A histidine on a loop near the start of the target's chain marked one end of the site explored here, which also took in a helix, a short strand and neighbouring loops. The target was adenosylcobinamide kinase from Halobacillus, possibly a single domain of it, and the binder was a nanobody. All structures and binding changes came from a computer model judging predicted interfaces, and none was measured.

Target: MDFITGGAHNGKLAWALQHYEGEAAVIRQRNAFDKGAASLVIVDQVETMIGERNDAQKFFQKLMDWERDNDVRQLVFIGTDITSGIVPMEAKDRKWRDDVGFQYQQFMKDAEAVYRIWFGIPQQIK

Starting nanobody: QVQLQESGGGLVQPGGSLRLSCAASGSVSGIDVAGWYRQPPGKQREWVATIDEDDMTFYADSVKGRFAISRDNAKNTVYLQMNDLKPEDTAVYYCNALINDWLSWGQGTQVTVSS

Predicted complex (target, then binder):
């Protein structure tokens, strides 16, 4: 599994679609996923999923298991870096920011490669 | 399902221009990210240009300043304006687009730059 991060509107998904080849499915907040057809799965906006879904961890693990079960499969997680900048005033937004930060640490540990995208320019950091 | 159809290829002299079109048809909810790729004779397919969901554009170094990607969301169509064409630009040009959370590819259109 690979992880891609960077600021909002930095071209993360566009770069991923350029960089990774194959029959691709992109997953966002709506999960119309057909695992049987895709060899490449890109999960975009994982920070939104973490904030909106109580099953996000199980969902991410299910996809990592899917990738592990077949060597031709590739999984990419894409998440906006929301952990830098001004600390949110509301407690729910602080918890969301912290939860995203903890999940991103786990992605960075588990990933084979980690990229940070800055206005379309990739930097490989793992 | 979504179908992508390229058009606008052909034979052109060096220094000439062509405009490629990539029209999406079927159950199109809108074009998210789209790109152009090319396969020169006897070579692997290579990336040319991308337009993202925010209309940011990215180009391969070999085409910067000569090619321009754009789109018309009302027509569900992506364009590649190719100017100052060179013999090295001879290839089959393919589009792709992310539509309904699926990346679809067109069938390709031949561009030949020859004197």
């Amino acid at each position: 599994m690979d992880f891609i991060t960077g600021g909002a509107h930095n071209g993360k998904l566009a770069w991923a679609l350029q960089h990774y080849e194959g029959e691709a499915a992109v997953i966002r907040q709506r999960n119309a996923f057909d695992k049987g057809a895709a060899s490449l799965v890109i999960v975009d906006q994982v920070e939104t999923m973490i904030g909106e879904r109580n099953d996000a961890q199980k969902f991410f693990q299910k996809l990592m298991d899917w990738e592990r079960d077949n060597d031709v499969r590739q999984l990419v997680f894409i998440g906006t870096d929301i952990t830098s900048g001004i600390v949110p005033m509301e407690a729910k937004d602080r918890k969301w920011r912290d939860d995203v930060g903890f999940q991103y640490q786990q992605f960075m540990k588990d990933a084979e490669a980690v990229y940070r995208i800055w206005f379309g320019i990739p930097q490989q950091i793992k | 399902q979504v179908q992508l159809q390229e058009s606008g290829g052909g034979l052109v002299q060096p220094g000439g221009s062509l405009r490629l079109s990539c029209a999406a048809s079927g159950s199109v909810s809108g074009i998210d990210v789209a790109g152009w790729y090319r396969q020169p004779p006897g070579k692997q397919r290579e990336w040319v240009a991308t337009i993202d969901e925010d209309d940011m554009t990215f180009y391969a170094d070999s085409v910067k300043g000569r090619f321009a990607i754009s789109r018309d969301n009302a027509k569900n169509t992506v364009y590649l304006q190719m100017n100052d064409l060179k013999p090295e630009d001879t290839a089959v040009y393919y589009c792709n687009a992310l539509i309904n959370d699926w990346l679809s590819w067109g069938q390709g259109t031949q561009v030949t730059v020859s004197s």

Residues are numbered sequentially along each chain, without an antibody numbering scheme. Every swap was made in the binder, on the best design so far, called the working design.

## Trial 1: L98P

L98P was expected to weaken the complex with the target. The CDR3 leucine had rested against target V26, and with proline the binder could not be placed reliably. Proline shortens the side chain's reach and constrains the backbone, either of which may have unsettled the loop.

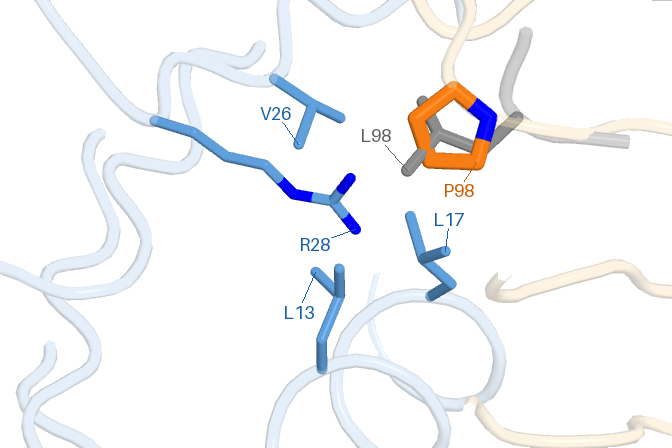
L98P near target L17 and V26, with the old side chain gray, the new one orange and target residues blue. Here and below, any dashes link polar atoms that lie close in one sampled model; some don't hold up in repeat predictions, and the text doesn't count them.

## Trial 2: D32E and D101W

With D32E and D101W, the binder likely ranked below the working design. D32 in CDR1 had formed a salt bridge with target R28, while D101 in CDR3 grazed target V26 and R28. The variant had no dependable pose, so the longer acid and the bulky indole could not be judged separately.

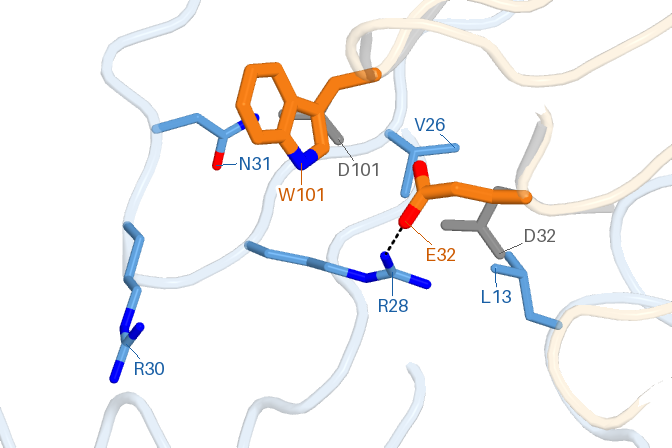
D32E and D101W near target V26, R28 and N31.

## Trial 3: L103Q

Predicted binding by the L103Q variant surpassed that of the working design. The CDR3 leucine had leaned on target L17 and A24. Glutamine lay against target E23 and A24, and hydrogen-bonded to the A24 backbone through both its main chain and its side chain. Nearby, binder W102 met target A38, and framework W105 bonded to the backbone of target G22. An amide seemed well suited to this accessible stretch of backbone, and L103Q was carried forward.

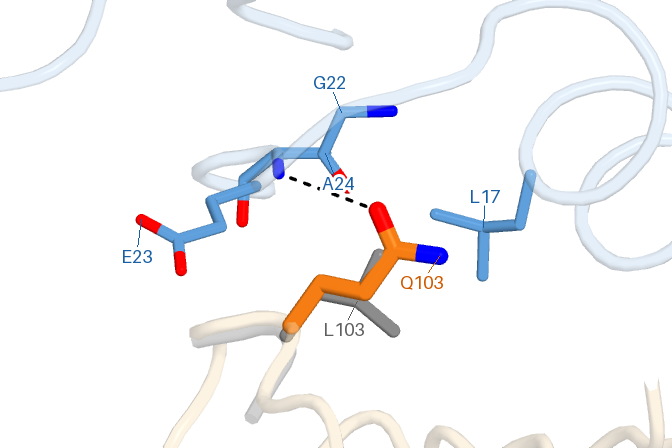
L103Q beside target L17, E23 and A24.

## Trial 4: V33L and D52Y

Where V33L and D52Y were made, predicted affinity fell sharply. V33 in CDR1 had nestled against the target helix, and D52 in CDR2 had brushed target G11 and A14. No trustworthy pose emerged. Both swaps added bulk close to the helix, so crowding was a plausible cause.

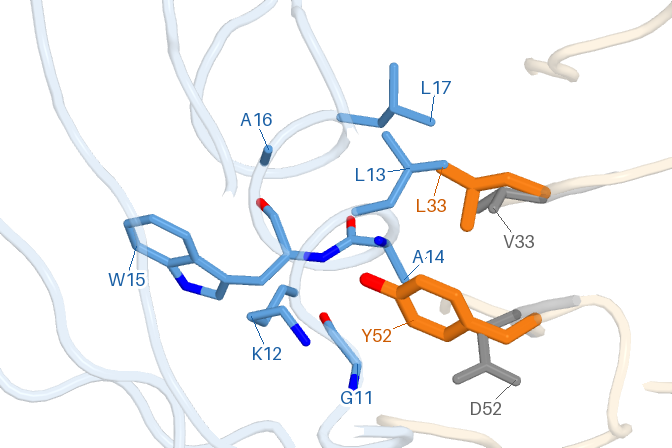
V33L and D52Y laid onto the earlier pose, near target G11, A14 and L17.

## Trial 5: T50V and L98W

With T50V and L98W, the modelled association seemed to deteriorate greatly. T50 in CDR2 had only skimmed target A14 and Q18, whereas L98 sat against target L17 and V26. The variant's placement was uncertain. Tryptophan may have been too large for the leucine's space, though the loss of the threonine hydroxyl could also have mattered.

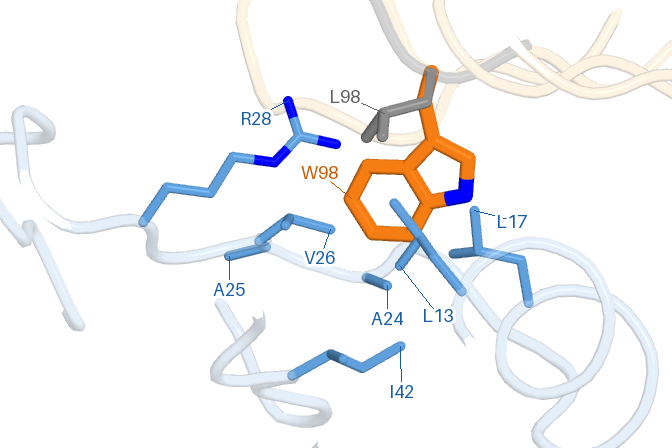
L98W laid onto the earlier pose, near target L17 and V26.

## Trial 6: F58V and D101E

Introducing F58V and D101E decreased predicted affinity. The CDR2 phenylalanine had covered target G11 and G120, while valine made no lasting contact. E101 kept the aspartate's main-chain bond to target V26 and its hydrogen bond to target N31, but lost the salt bridge that D101 had by then formed with target R28. Either loss could have contributed.

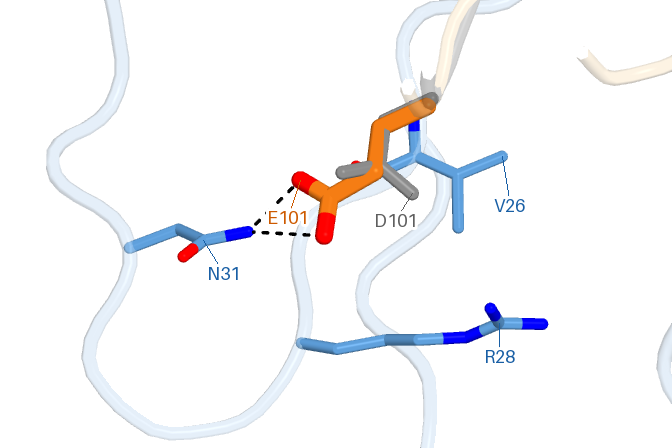
D101E beside target V26, R28 and N31.

## Trial 7: L98R and Q103D

L98R with Q103D was expected to weaken the complex severely, and no credible pose was found. Arginine brought a charge to the hydrophobic patch at target L17 and V26. Aspartate, shorter than glutamine and unable to donate a side-chain hydrogen bond, put an acid near target E23. Both were plausible liabilities.

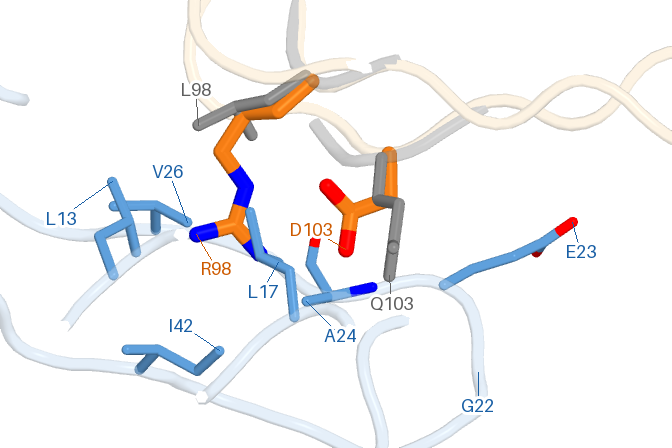
L98R and Q103D laid onto the earlier pose, near target L17, E23, A24 and V26.

## Trial 8: D52V

With D52V, the binder likely ranked far below the working design, and its position became unreliable. The aspartate's faint contacts with target G11 and A14 did not explain so large an effect. Since tyrosine here had also accompanied a steep drop, D52 may have helped shape CDR2.

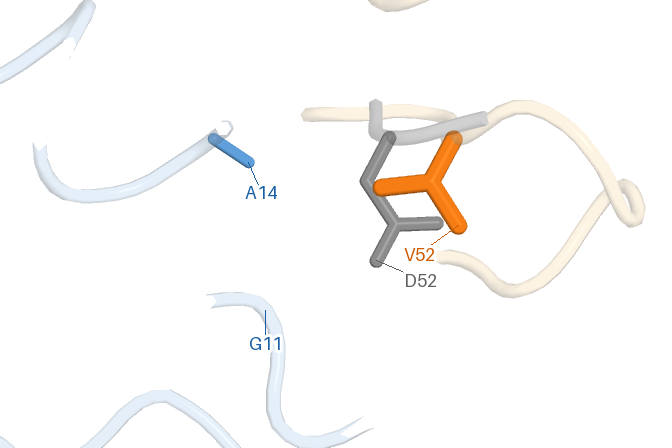
D52V near target G11 and A14.

## Trial 9: F58N and W102R

Computed binding by the F58N and W102R variant exceeded that of the working design. N58 gave up the ring's contacts with target G11 and G120. In CDR3, R102 kept the tryptophan's contact with target A25 but not A38, and framework Y37 came to rest on target E21. Arginine may have suited the acidic surroundings, which included target D34, but the contacts did not clearly account for the gain. Both swaps were carried forward.

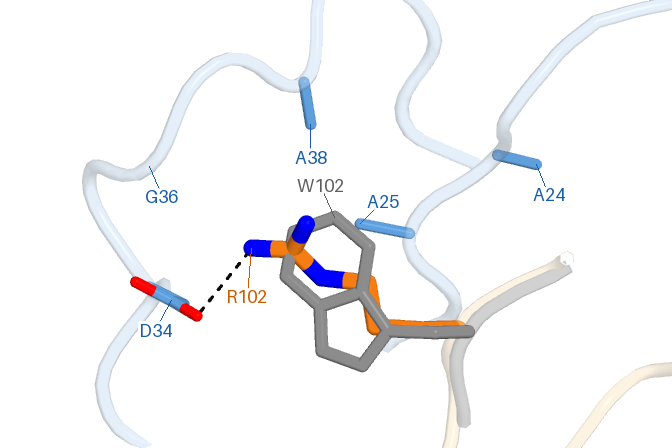
W102R near target A25, D34 and A38.

## Trial 10: T50S and R102K

Where T50S and R102K were made, predicted affinity slipped. Serine lost the threonine's light touch on the target helix, and lysine merely grazed target A24 where arginine had lain on A25. Binder M56 picked up target F119, apparently without compensating. Keeping a positive charge at position 102 was not enough in this pairing.

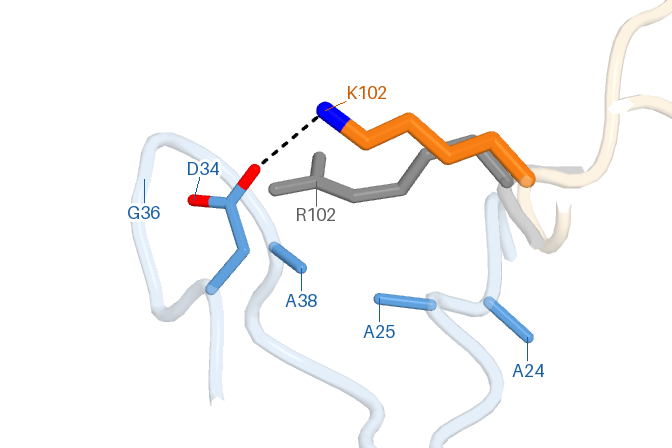
R102K near target A24, A25 and D34.

## Trial 11: R102V and Q103M

With R102V and Q103M, the computed association seemed to worsen markedly, leaving no convincing pose. Valine lacked the reach and charge of the arginine on target A25, and methionine could not reproduce the glutamine's side-chain bond to target A24. Their separate effects remained unknown.

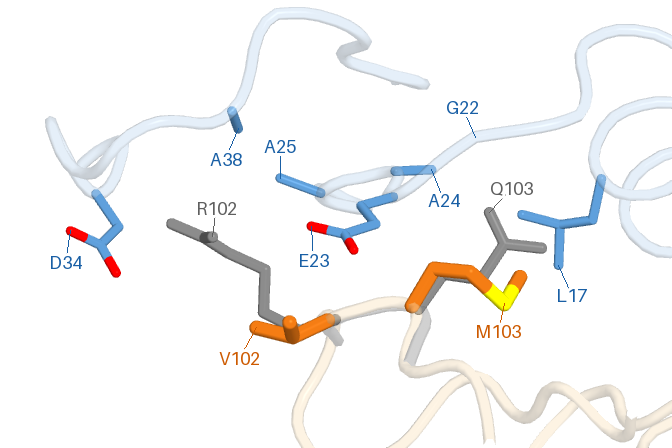
R102V and Q103M laid onto the earlier pose, near target E23, A24 and A25.

## Trial 12: Q103L

Introducing Q103L greatly decreased predicted affinity. Leucine kept the main-chain bond and packing with target A24, but lost the side-chain hydrogen bond and the contact with target E23. Binder Y37 and W105 also let go of target E21 and G22. This lone reversal suggested that the amide helped seat the neighbouring framework too.

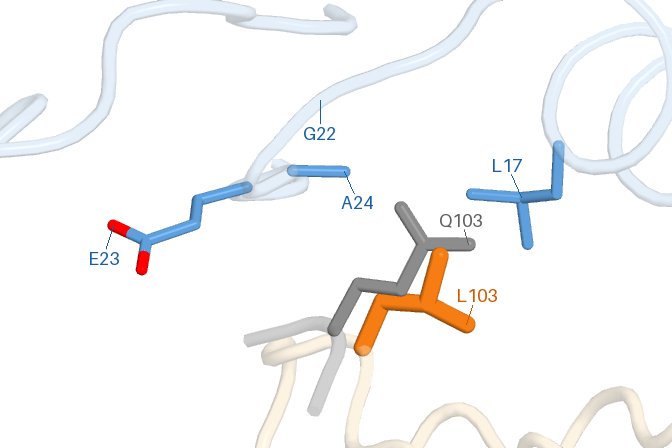
Q103L beside target G22, E23 and A24.

## Trial 13: D54Y and Q103L

D54Y with Q103L was expected to leave the complex much weaker. In CDR2, tyrosine preserved the aspartate's hydrogen bond to target H9 and added packing against it. L103 reached target L17, but its side chain again offered A24 no bond, and the same framework contacts vanished. Given the previous trial, Q103L was probably sufficient to explain the drop.

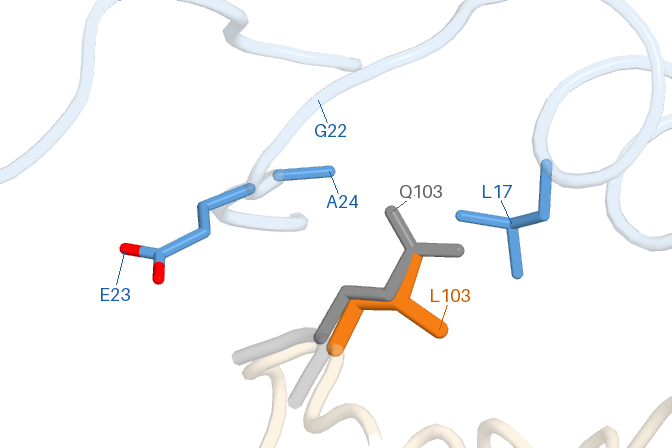
Q103L beside target L17, E23 and A24.

## Trial 14: R102M and Q103A

With R102M and Q103A, the binder likely ranked well beneath the working design. Methionine lay on target A24 and A25, while alanine touched target L17 and kept only the main-chain bond to A24. The whole nanobody shifted: its V33 left target L17, its Y37 moved from target E21 to Q18, and its W47 from target Q18 to G120. This fitted an anchoring role for Q103, though R102M may have contributed.

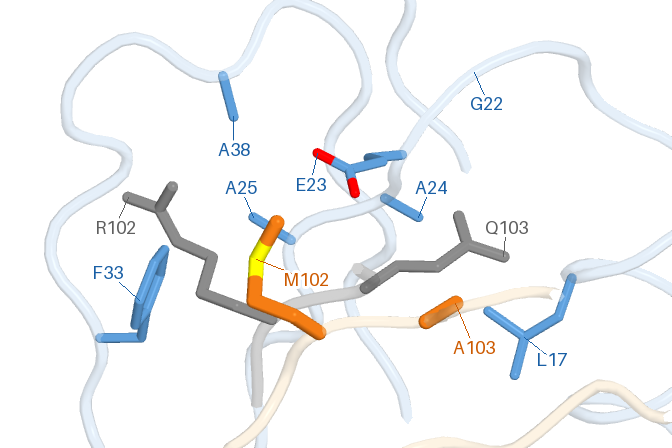
R102M and Q103A near target L17, A24 and A25.

## Trial 15: D32Q and N58F

Predicted binding by the D32Q and N58F variant outdid that of the working design. Q32 only brushed target R28 and R30, but binder E53 took over the salt bridge to R28. The restored F58 lay against target F119 and G120, where asparagine had made no stable contact. The aromatic packing and the new charge pairing could each have helped, and both swaps were carried forward.

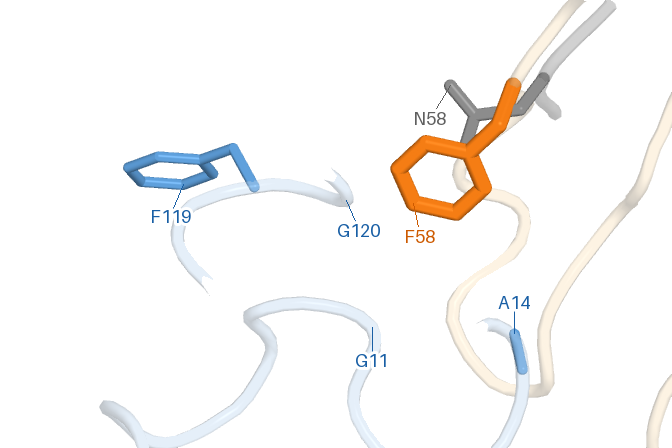
N58F near target F119 and G120.

## Trial 16: D54Y and D101N

Where D54Y and D101N were made, predicted affinity was roughly preserved. Y54 still lay against target H9, this time without the hydrogen bond. N101 held on to target V26 but lost the bond to N31. Meanwhile, binder R102 traded a bond to the backbone of target D34 for a salt bridge with that residue, perhaps balancing the losses. The working design stayed unchanged.

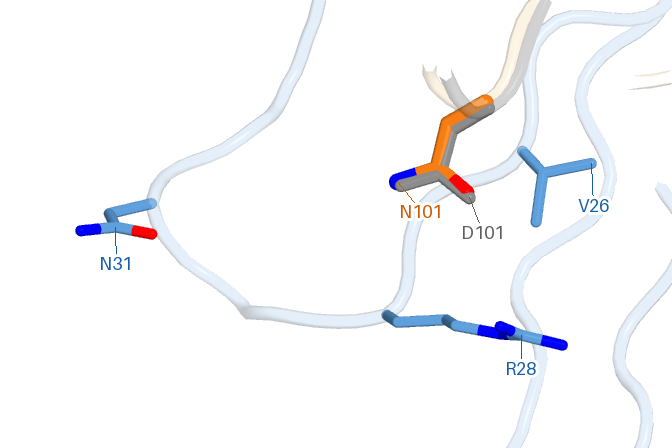
D101N beside target V26, R28 and N31.

## Trial 17: D54Y

With D54Y alone, the modelled association seemed to deteriorate. Tyrosine again touched target H9 without the aspartate's hydrogen bond, suggesting that a ring was a poorer partner for this histidine than a compact acid. By comparison, D101N appeared to have offset that cost in the previous trial.

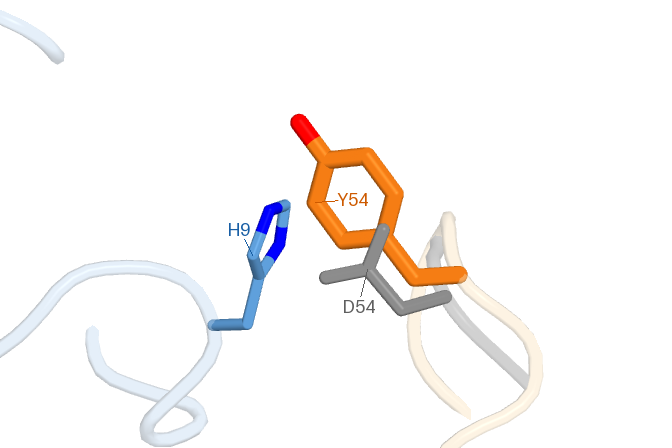
D54Y beside target H9.

## The resulting design

The best design came from trial 15 and differed from the start by D32Q, W102R and L103Q. Its interface was modelled with confidence, and it was predicted to bind far better than the starting nanobody.

Final nanobody: QVQLQESGGGLVQPGGSLRLSCAASGSVSGIQVAGWYRQPPGKQREWVATIDEDDMTFYADSVKGRFAISRDNAKNTVYLQMNDLKPEDTAVYYCNALINDRQSWGQGTQVTVSS

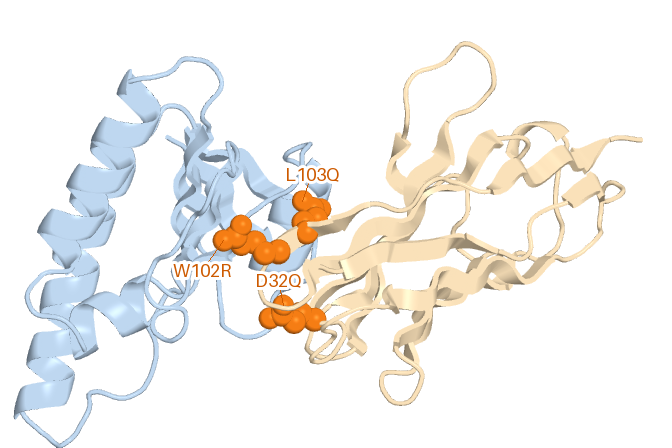
The final complex, with the target pale blue, the binder pale orange and side chains that differ from the start as orange spheres.

## What the target wanted

Above all, the predictions favored a CDR3 that hydrogen-bonded to the target's backbone, with binder D101 pairing with target V26 and binder Q103 with target A24. Glutamine at 103 had the clearest support, as every variant that replaced it fared much worse. Leucine at 98 suited the hydrophobic patch of target L17 and V26, while arginine at 102, reaching target A25 and D34, was favored only in combination with other swaps.

Around that core, the best design set the binder's small V33 and aromatic W47 against the target helix, and its F58 on target F119 and G120. Its acids E53 and D54 met target R28 and H9, respectively. The predictions argued against proline at 98, a hydrophobic residue at 103, tyrosine alone at 54 and replacing the seemingly peripheral D52. More tentatively, they disfavored extra bulk at 33 and bulk or charge at 98.